# A nanobody against a recombinase domain-containing protein

The starting design is a nanobody that sits against a mostly helical patch of its target, a recombinase domain-containing protein from Pseudomonadota.

Target: MSSRVNRKLENSARVCIMIDRFRADGITEPGMLADALNAAGLRTNRGALWSLVEILRFQARPRPAKQIEAVLQLMRYKLI

Starting design: EVQLVESGGGLVQAGGSLRLSCVASGIVLPRKFMAWYRQPPGNERDWVATIYKSLIMYADSVKGRFTVSRDNAKNTLYLQMNSLEPEDTATYYCWDLRSKIWGQGTLVTVSS

Predicted structure:
């Protein structure tokens, strides 16, 4: 039960992290963000390709702050 | 004008290897995000791998068999394909995010 919710929150966290990285490089337009996420192998929580509309919907939601921090910690350890 | 040209495709037996090249021409200042896609006969174009700065990402179906690299001096992106399977048969395209330009494609045929 909680593992399905955890997977969706983890996916949302990974998407947030990648959007932040893309925006830092000047990739900010929602359509271009969608293309970048798709070419990073990331999908919506429903498993669909990202679109401009899905980006706008996603960015309107509250960020999953706890899950973002957890994923960032995992990424730091994996660089060892 | 940005232009992408793929090469290196051909016929190879299952288990074999090929290296694809994608030569970029023109001013490619924002070539921080490039990808390989493939289109199997009669199917949609599928994402294969992406290079973004130091990050390299692979589709699950090719992890451990394919390797992306680049030579900035030659403005060339490479895809090393090992342990090829008949399911890898496709036209392979390189793609640049910022320009949204695709190459013409190079055909890879893997026979059993």
């Amino acid at each position: 039960m909680s593992s399905r919710v955890n997977r969706k929150l983890e996916n949302s966290a990974r998407v947030c992290i990648m959007i932040d990285r893309f925006r830092a490089d000047g990739i900010t337009e929602p359509g271009m963000l969608a293309d970048a996420l798709n070419a990073a192998g990331l999908r919506t929580n429903r498993g669909a390709l990202w679109s401009l509309v899905e980006i706008l919907r996603f960015q309107a939601r509250p960020r999953p702050a706890k899950q973002i921090e957890a994923v960032l910690q995992l990424m730091r350890y994996k660089l060892i | 004008e940005v232009q992408l040209v793929e090469s290196g495709g051909g016929l190879v037996q299952a288990g074999g290897s090929l290296r694809l090249s994608c030569v970029a021409s023109g001013i490619v200042l924002p070539r921080k995000f490039m990808a390989w896609y493939r289109q199997p006969p009669g199917n949609e174009r599928d994402w294969v791998a992406t290079i973004y700065k130091s990050l390299i990402m692979y589709a699950d179906s090719v992890k451990g068999r394919f390797t992306v690299s680049r030579d900035n001096a030659k403005n060339t992106l490479y895809l090393q394909m090992n342990s090829l399977e008949p399911e890898d048969t496709a036209t392979y395209y390189c793609w640049d995010l910022r320009s949204k330009i695709w190459g013409q494609g190079t055909l890879v045929t893997v026979s059993s």

Numbering is sequential along each chain, not by an antibody scheme. The binder's Phe33 and Leu97 cover a nonpolar surface around target Ala36, its Trp47 and Thr50 hydrogen-bond to the backbone of target Ala39, and its Tyr52 and Lys53 meet target Asp25.

All structures and binding changes here are computed predictions, not observations. Each variant is compared with the reference, the best design so far.

## 1. Lys100Arg

Q: Binder Lys100, in CDR3, grazes target Met32 and Asp35. How would binding shift with Lys100Arg?

A: It is predicted to strengthen, and this variant becomes the reference. Arg100 forms a salt bridge with target Asp35, which may explain the gain in this setting.

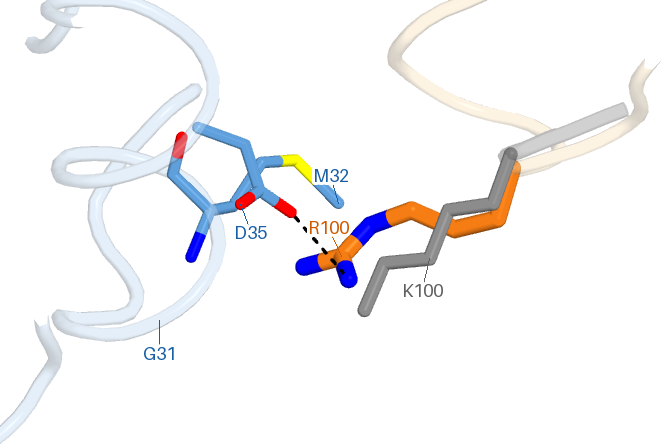
Lys100Arg near target Met32 and Asp35, with the old side chain gray, the new one orange and target residues blue. These views use one predicted model apiece and draw its polar contacts as dashes; some don't hold up in repeat predictions, and the text doesn't count them.

## 2. Phe33Arg, Thr50Ser, Tyr52Leu, Arg98Val

Q: Binder Phe33 lies against target Phe22, Ala36 and Ala39. Binder Thr50 hydrogen-bonds to target Ala39, and binder Tyr52 and Arg98 to target Asp25. Do these four replacements leave binding intact?

A: No, predicted binding is severely impaired, and no reliable pose emerges. Putting charge on a nonpolar surface could contribute, but no replacement is isolated.

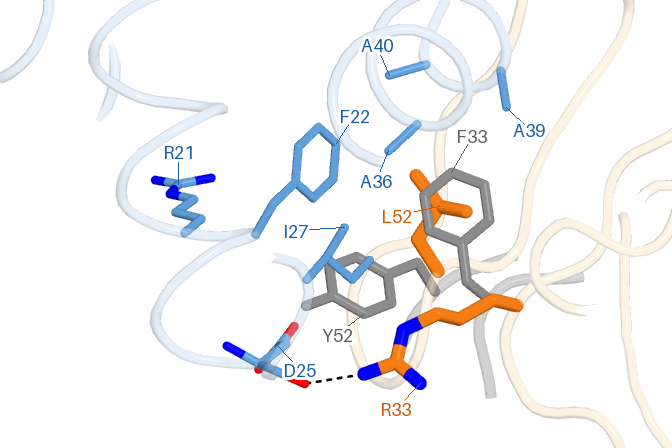
Tyr52Leu and Phe33Arg near target Phe22, Asp25 and Ala36.

## 3. Thr50Glu

Q: Binder Thr50, in CDR2, hydrogen-bonds to the backbone of target Ala39. If the reference acquires Thr50Glu, which way does binding move?

A: Sharply downward, the prediction says, with no dependable pose. Glutamate is probably too long to sit this close to the target backbone, and it lacks threonine's hydroxyl donor.

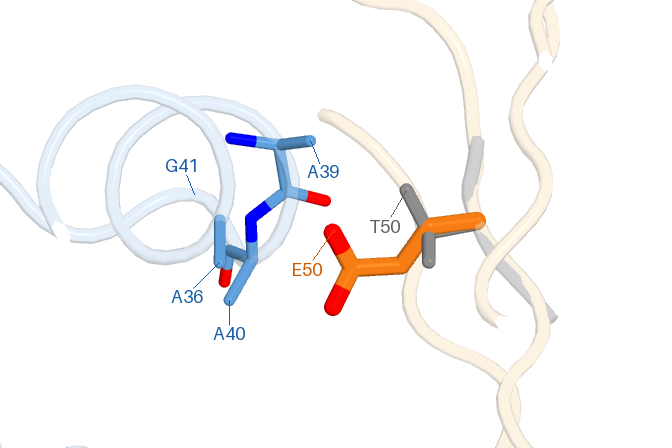
Thr50Glu, overlaid on the reference pose, near target Ala39 and Ala40.

## 4. Ala35Gly, Tyr52Leu, Leu55Ile, Arg100Tyr

Q: In the binder, Ala35 has no steady contact, Tyr52 meets target Phe22 and Asp25, Leu55 brushes target Met18 and Arg21, and Arg100 pairs with target Asp35. Do these replacements tighten or loosen binding?

A: They greatly loosen modelled binding and leave the pose uncertain. Tyr52Leu, shared with variant 2, removes a ring and a hydrogen bond, making it a suspect, though unproven.

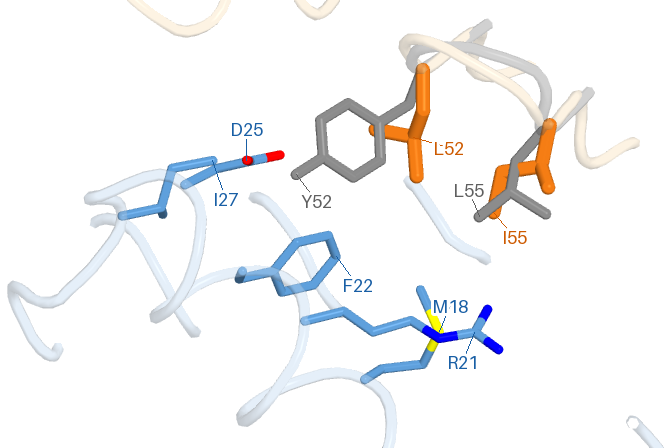
Tyr52Leu and Leu55Ile, overlaid on the reference pose, near target Arg21, Phe22 and Asp25.

## 5. Leu97Gln

Q: Binder Leu97, in CDR3, nestles among target Ile27, Met32, Asp35 and Ala36. Does Leu97Gln make a weaker binder?

A: Yes, far weaker by prediction, with no trustworthy placement. A polar amide probably suits this largely hydrophobic patch poorly.

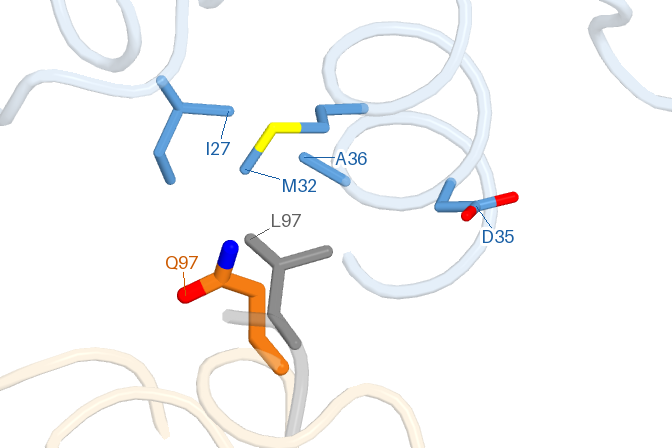
Leu97Gln near target Ile27, Met32, Asp35 and Ala36.

## 6. Met57Phe

Q: Binder Met57, in CDR2, rests on target Ala40. If Met57Phe were the only difference, would binding remain the same?

A: No, it is expected to increase, and this variant becomes the reference. Phe57 still rests on target Ala40. Elsewhere, binder Lys32 gains a salt bridge to target Asp25, and binder Tyr52 a hydrogen bond to the backbone of target Arg21. The rigid ring may seat the whole binder better.

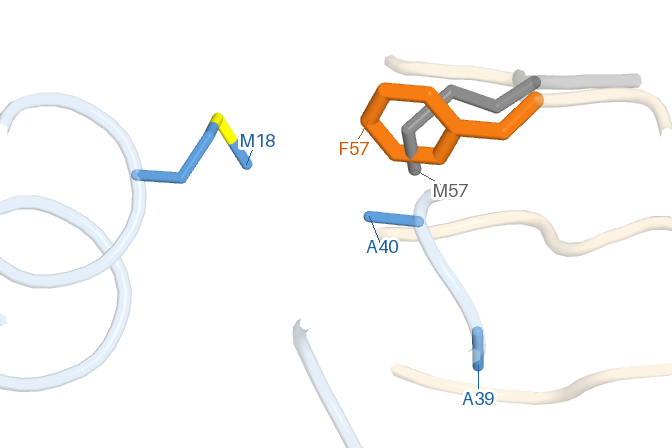
Met57Phe near target Met18, Ala39 and Ala40.

## 7. Phe33Leu, Lys53Arg, Phe57Tyr, Arg100Asn

Q: In the binder, Phe33 covers target Phe22, Ala36 and Ala39, Lys53 pairs with target Asp25, Phe57 touches target Ala40, and Arg100 meets target Met32 and Asp35. How would these replacements shift binding?

A: It is predicted to weaken. Arg53 and Tyr57 preserve their contacts, but Leu33 misses target Ala39 and Asn100 holds nothing steadily. Either loss could matter.

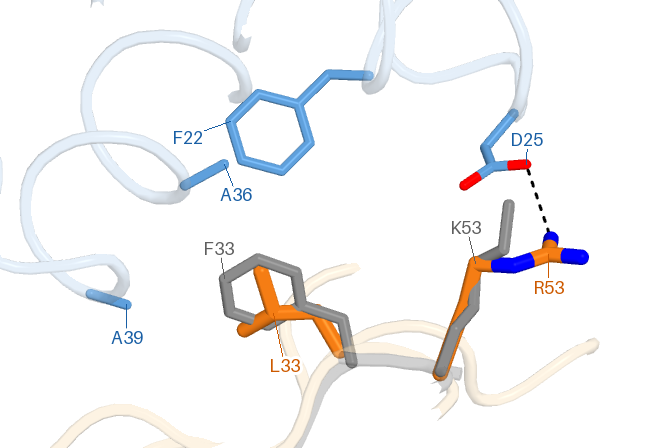
Phe33Leu and Lys53Arg near target Phe22, Asp25 and Ala39.

## 8. Lys53Arg

Q: Binder Lys53, in CDR2, forms a salt bridge with target Asp25. Does Lys53Arg alone leave binding intact?

A: Yes, predicted binding is essentially untouched, and the reference stays. Arginine keeps the bridge, so either positive side chain seems adequate.

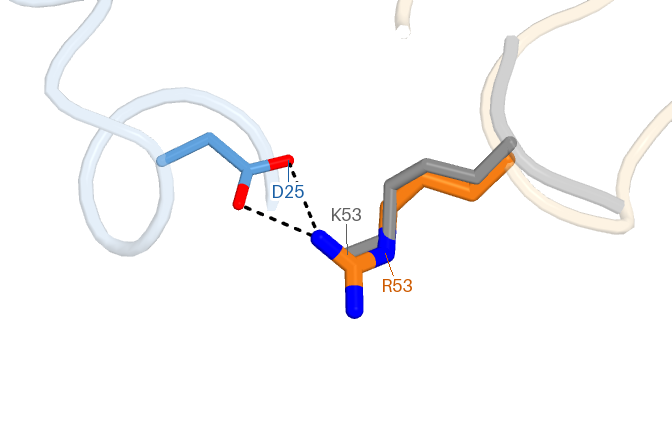
Lys53Arg beside target Asp25.

## 9. Lys53Arg, Leu55Trp, Leu97Glu, Arg100Asp

Q: Binder Lys53 and Arg100 pair with target Asp25 and Asp35 respectively. Binder Leu55 skims target Arg21, and binder Leu97 touches target Ile27 and Met32. Which way would these replacements move binding?

A: Steeply downward in the computation, with no convincing pose. New acids beside a hydrophobic patch and target Asp35 are plausible culprits, though the effects cannot be separated.

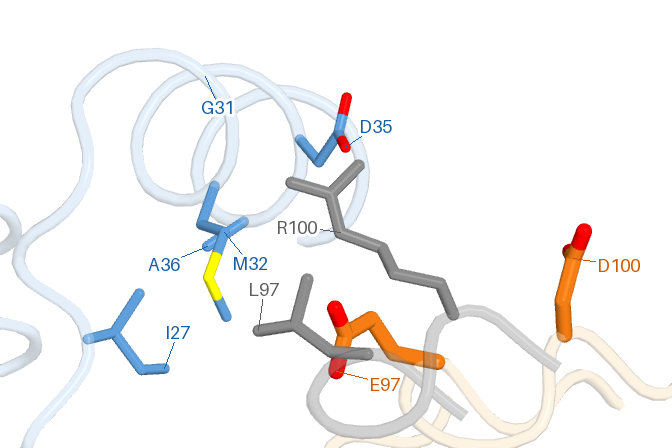
Leu97Glu and Arg100Asp near target Ile27, Met32 and Asp35.

## 10. Arg31Leu, Lys32Phe, Lys53Arg, Ile56Leu

Q: Binder Arg31 and Ile56 lack steady contacts, while binder Lys32 and Lys53 both pair with target Asp25. With these replacements, is binding tightened or loosened?

A: Tightened, as modelled, and all four enter the reference. Phe32, in CDR1, trades a salt bridge for packing against target Asp25 and Ile27, and Arg53 adds packing to its bridge. Leu31 and Leu56 make no lasting contact, and binder Arg98 loses its hydrogen bond to the target Asp25 backbone. Added nonpolar contact may help, but no single replacement can be credited.

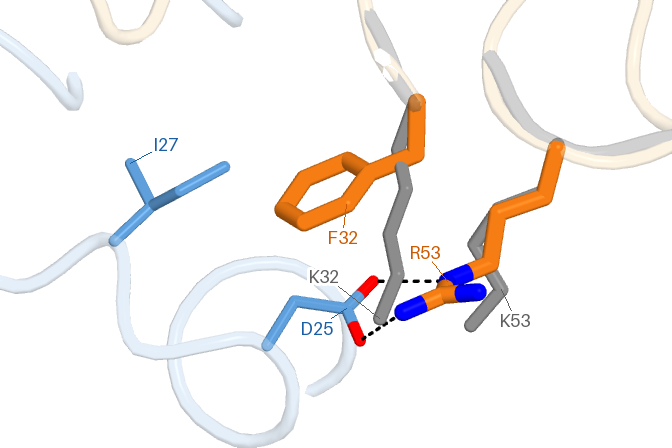
Lys32Phe and Lys53Arg near target Asp25 and Ile27.

## 11. Arg100Lys

Q: Binder Arg100 leans on target Met32 and pairs with target Asp35. Does Arg100Lys make a weaker binder?

A: No, predicted binding is about unchanged, and the reference keeps arginine. Lys100 touches target Met32 without the bridge, and binder Arg53 loses its packing on target Asp25. The bridge seems less important here than variant 1 suggests, and the contacts do not explain why.

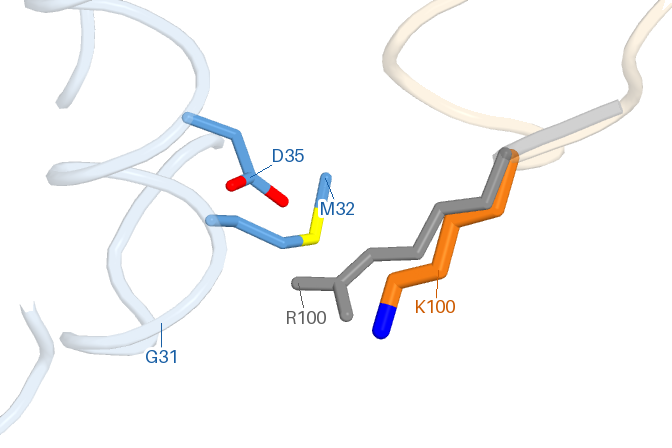
Arg100Lys near target Met32 and Asp35.

## 12. Phe32Leu

Q: Binder Phe32 lies against target Asp25 and Ile27. With only Phe32Leu, would binding remain the same?

A: Yes, roughly, according to the prediction, and the reference stays. Leu32 touches only target Asp25, so reaching target Ile27 from here appears dispensable.

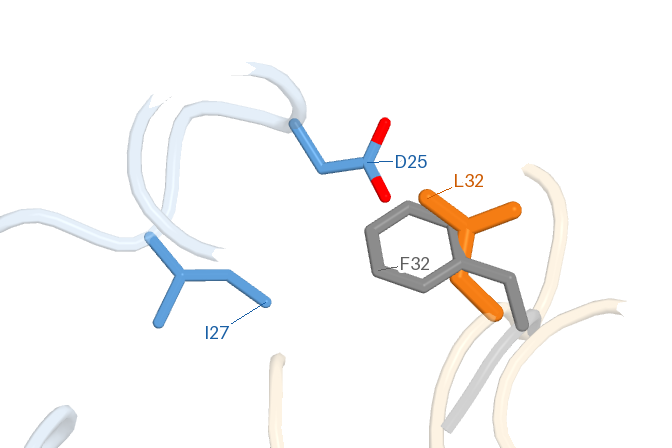
Phe32Leu near target Asp25 and Ile27.

## 13. Thr50Gln

Q: Binder Thr50 still hydrogen-bonds to the target Ala39 backbone. How would binding shift with Thr50Gln?

A: It is expected to weaken greatly, and the pose is unresolved. Neutral glutamine fares like glutamate, pointing to size or the lost hydroxyl more than charge.

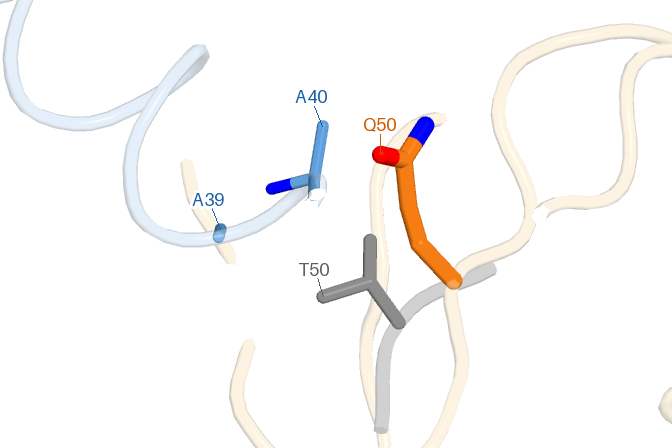
Thr50Gln near target Ala39 and Ala40.

## 14. Trp95Pro

Q: Binder Trp95, in CDR3, presses against target Asp35. Does Trp95Pro leave binding intact?

A: No, computed binding suffers badly. Pro95 has no steady contact. Binder Phe33 exchanges target Ala39 for target Ile27, and binder Phe32 and Arg53 lose some packing. Proline removes a broad ring and may also distort the loop.

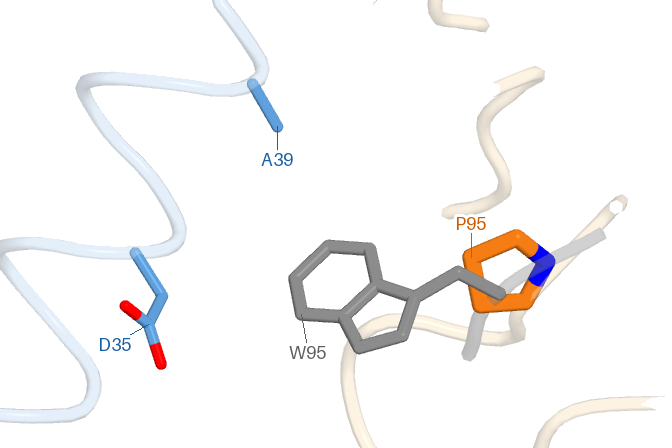
Trp95Pro near target Asp35 and Ala39.

## 15. Thr50Arg, Tyr52Ser, Phe57His, Arg100Gln

Q: Binder Thr50 and Phe57 meet target Ala39 and Ala40 respectively. Binder Tyr52 contacts target Met18, Arg21, Phe22 and Asp25, and binder Arg100 contacts target Met32 and Asp35. Where would these replacements send binding?

A: Far downward, by prediction, without a credible pose. Crowding at position 50 would fit the earlier variants, but losing Tyr52's ring or either other side chain could contribute.

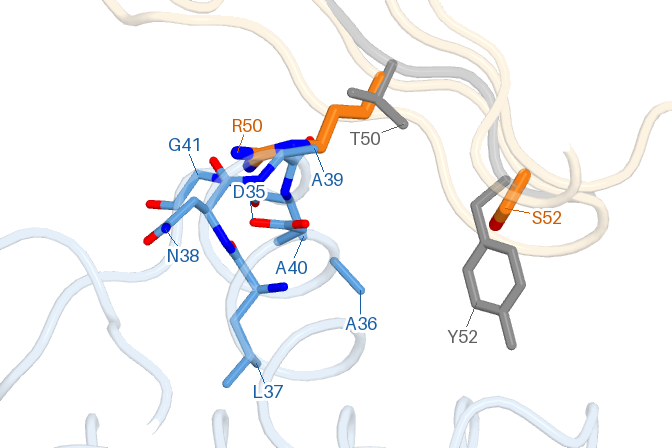
Tyr52Ser and Thr50Arg, overlaid on the reference pose, near target Ala36, Ala39 and Ala40.

## 16. Phe33Ala

Q: Binder Phe33, in CDR1, spans target Phe22, Ala36 and Ala39. With Phe33Ala, is binding tightened or loosened?

A: Greatly loosened, as modelled. Ala33 holds none of those contacts, probably leaving a hydrophobic gap, and binder Leu97 loses target Met32. Binder Thr50 gains packing on target Ala39 and binder Arg100 hydrogen-bonds to the target Gly31 backbone, but these do not compensate.

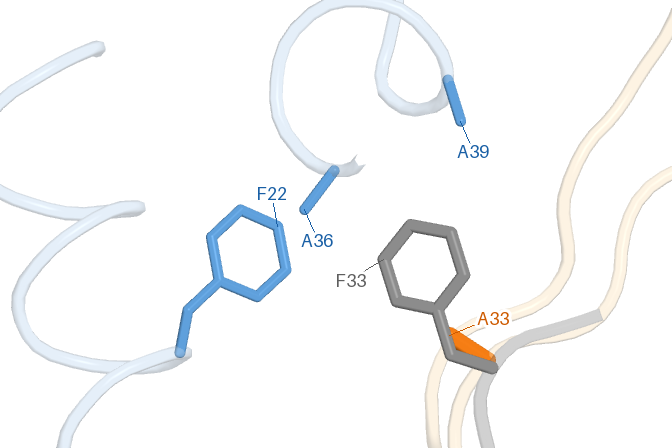
Phe33Ala near target Phe22, Ala36 and Ala39.

## What the predictions favor

The best design is variant 10, predicted to bind far better than the start, with a confidently modelled interface. It carries Arg31Leu, Lys32Phe, Lys53Arg, Ile56Leu, Met57Phe and Lys100Arg.

Final design: EVQLVESGGGLVQAGGSLRLSCVASGIVLPLFFMAWYRQPPGNERDWVATIYRSLLFYADSVKGRFTVSRDNAKNTLYLQMNSLEPEDTATYYCWDLRSRIWGQGTLVTVSS

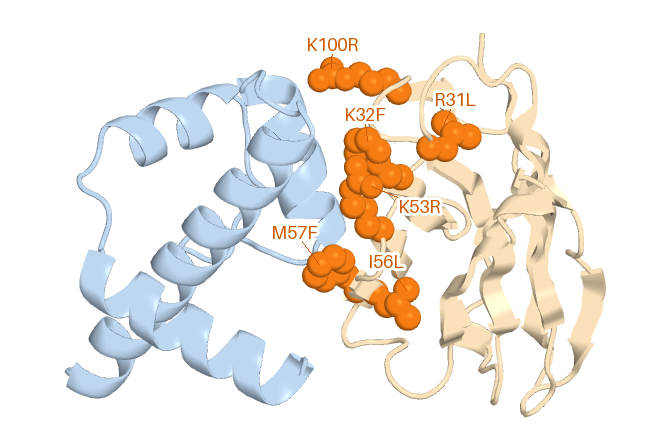
The final complex, with the target pale blue, the binder pale orange and side chains that differ from the start as orange spheres.

The predictions favor a hydrophobic center on the binder: Phe33 over target Phe22, Ala36 and Ala39, Leu97 against target Ile27 and Met32, Trp95 beside target Asp35, and Phe57 on target Ala40. They also favor compact Thr50 at the target Ala39 backbone. Binder Trp47 and Tyr52 supply both packing and hydrogen bonds, though neither is tested alone.

The binder's other contacts allow more choice: phenylalanine or leucine at 32, lysine or arginine at 53 facing target Asp25, and arginine at 100 near target Asp35, where lysine does about as well in the final design. The predictions argue against long side chains at 50, polar ones at 97, alanine at 33 and proline at 95.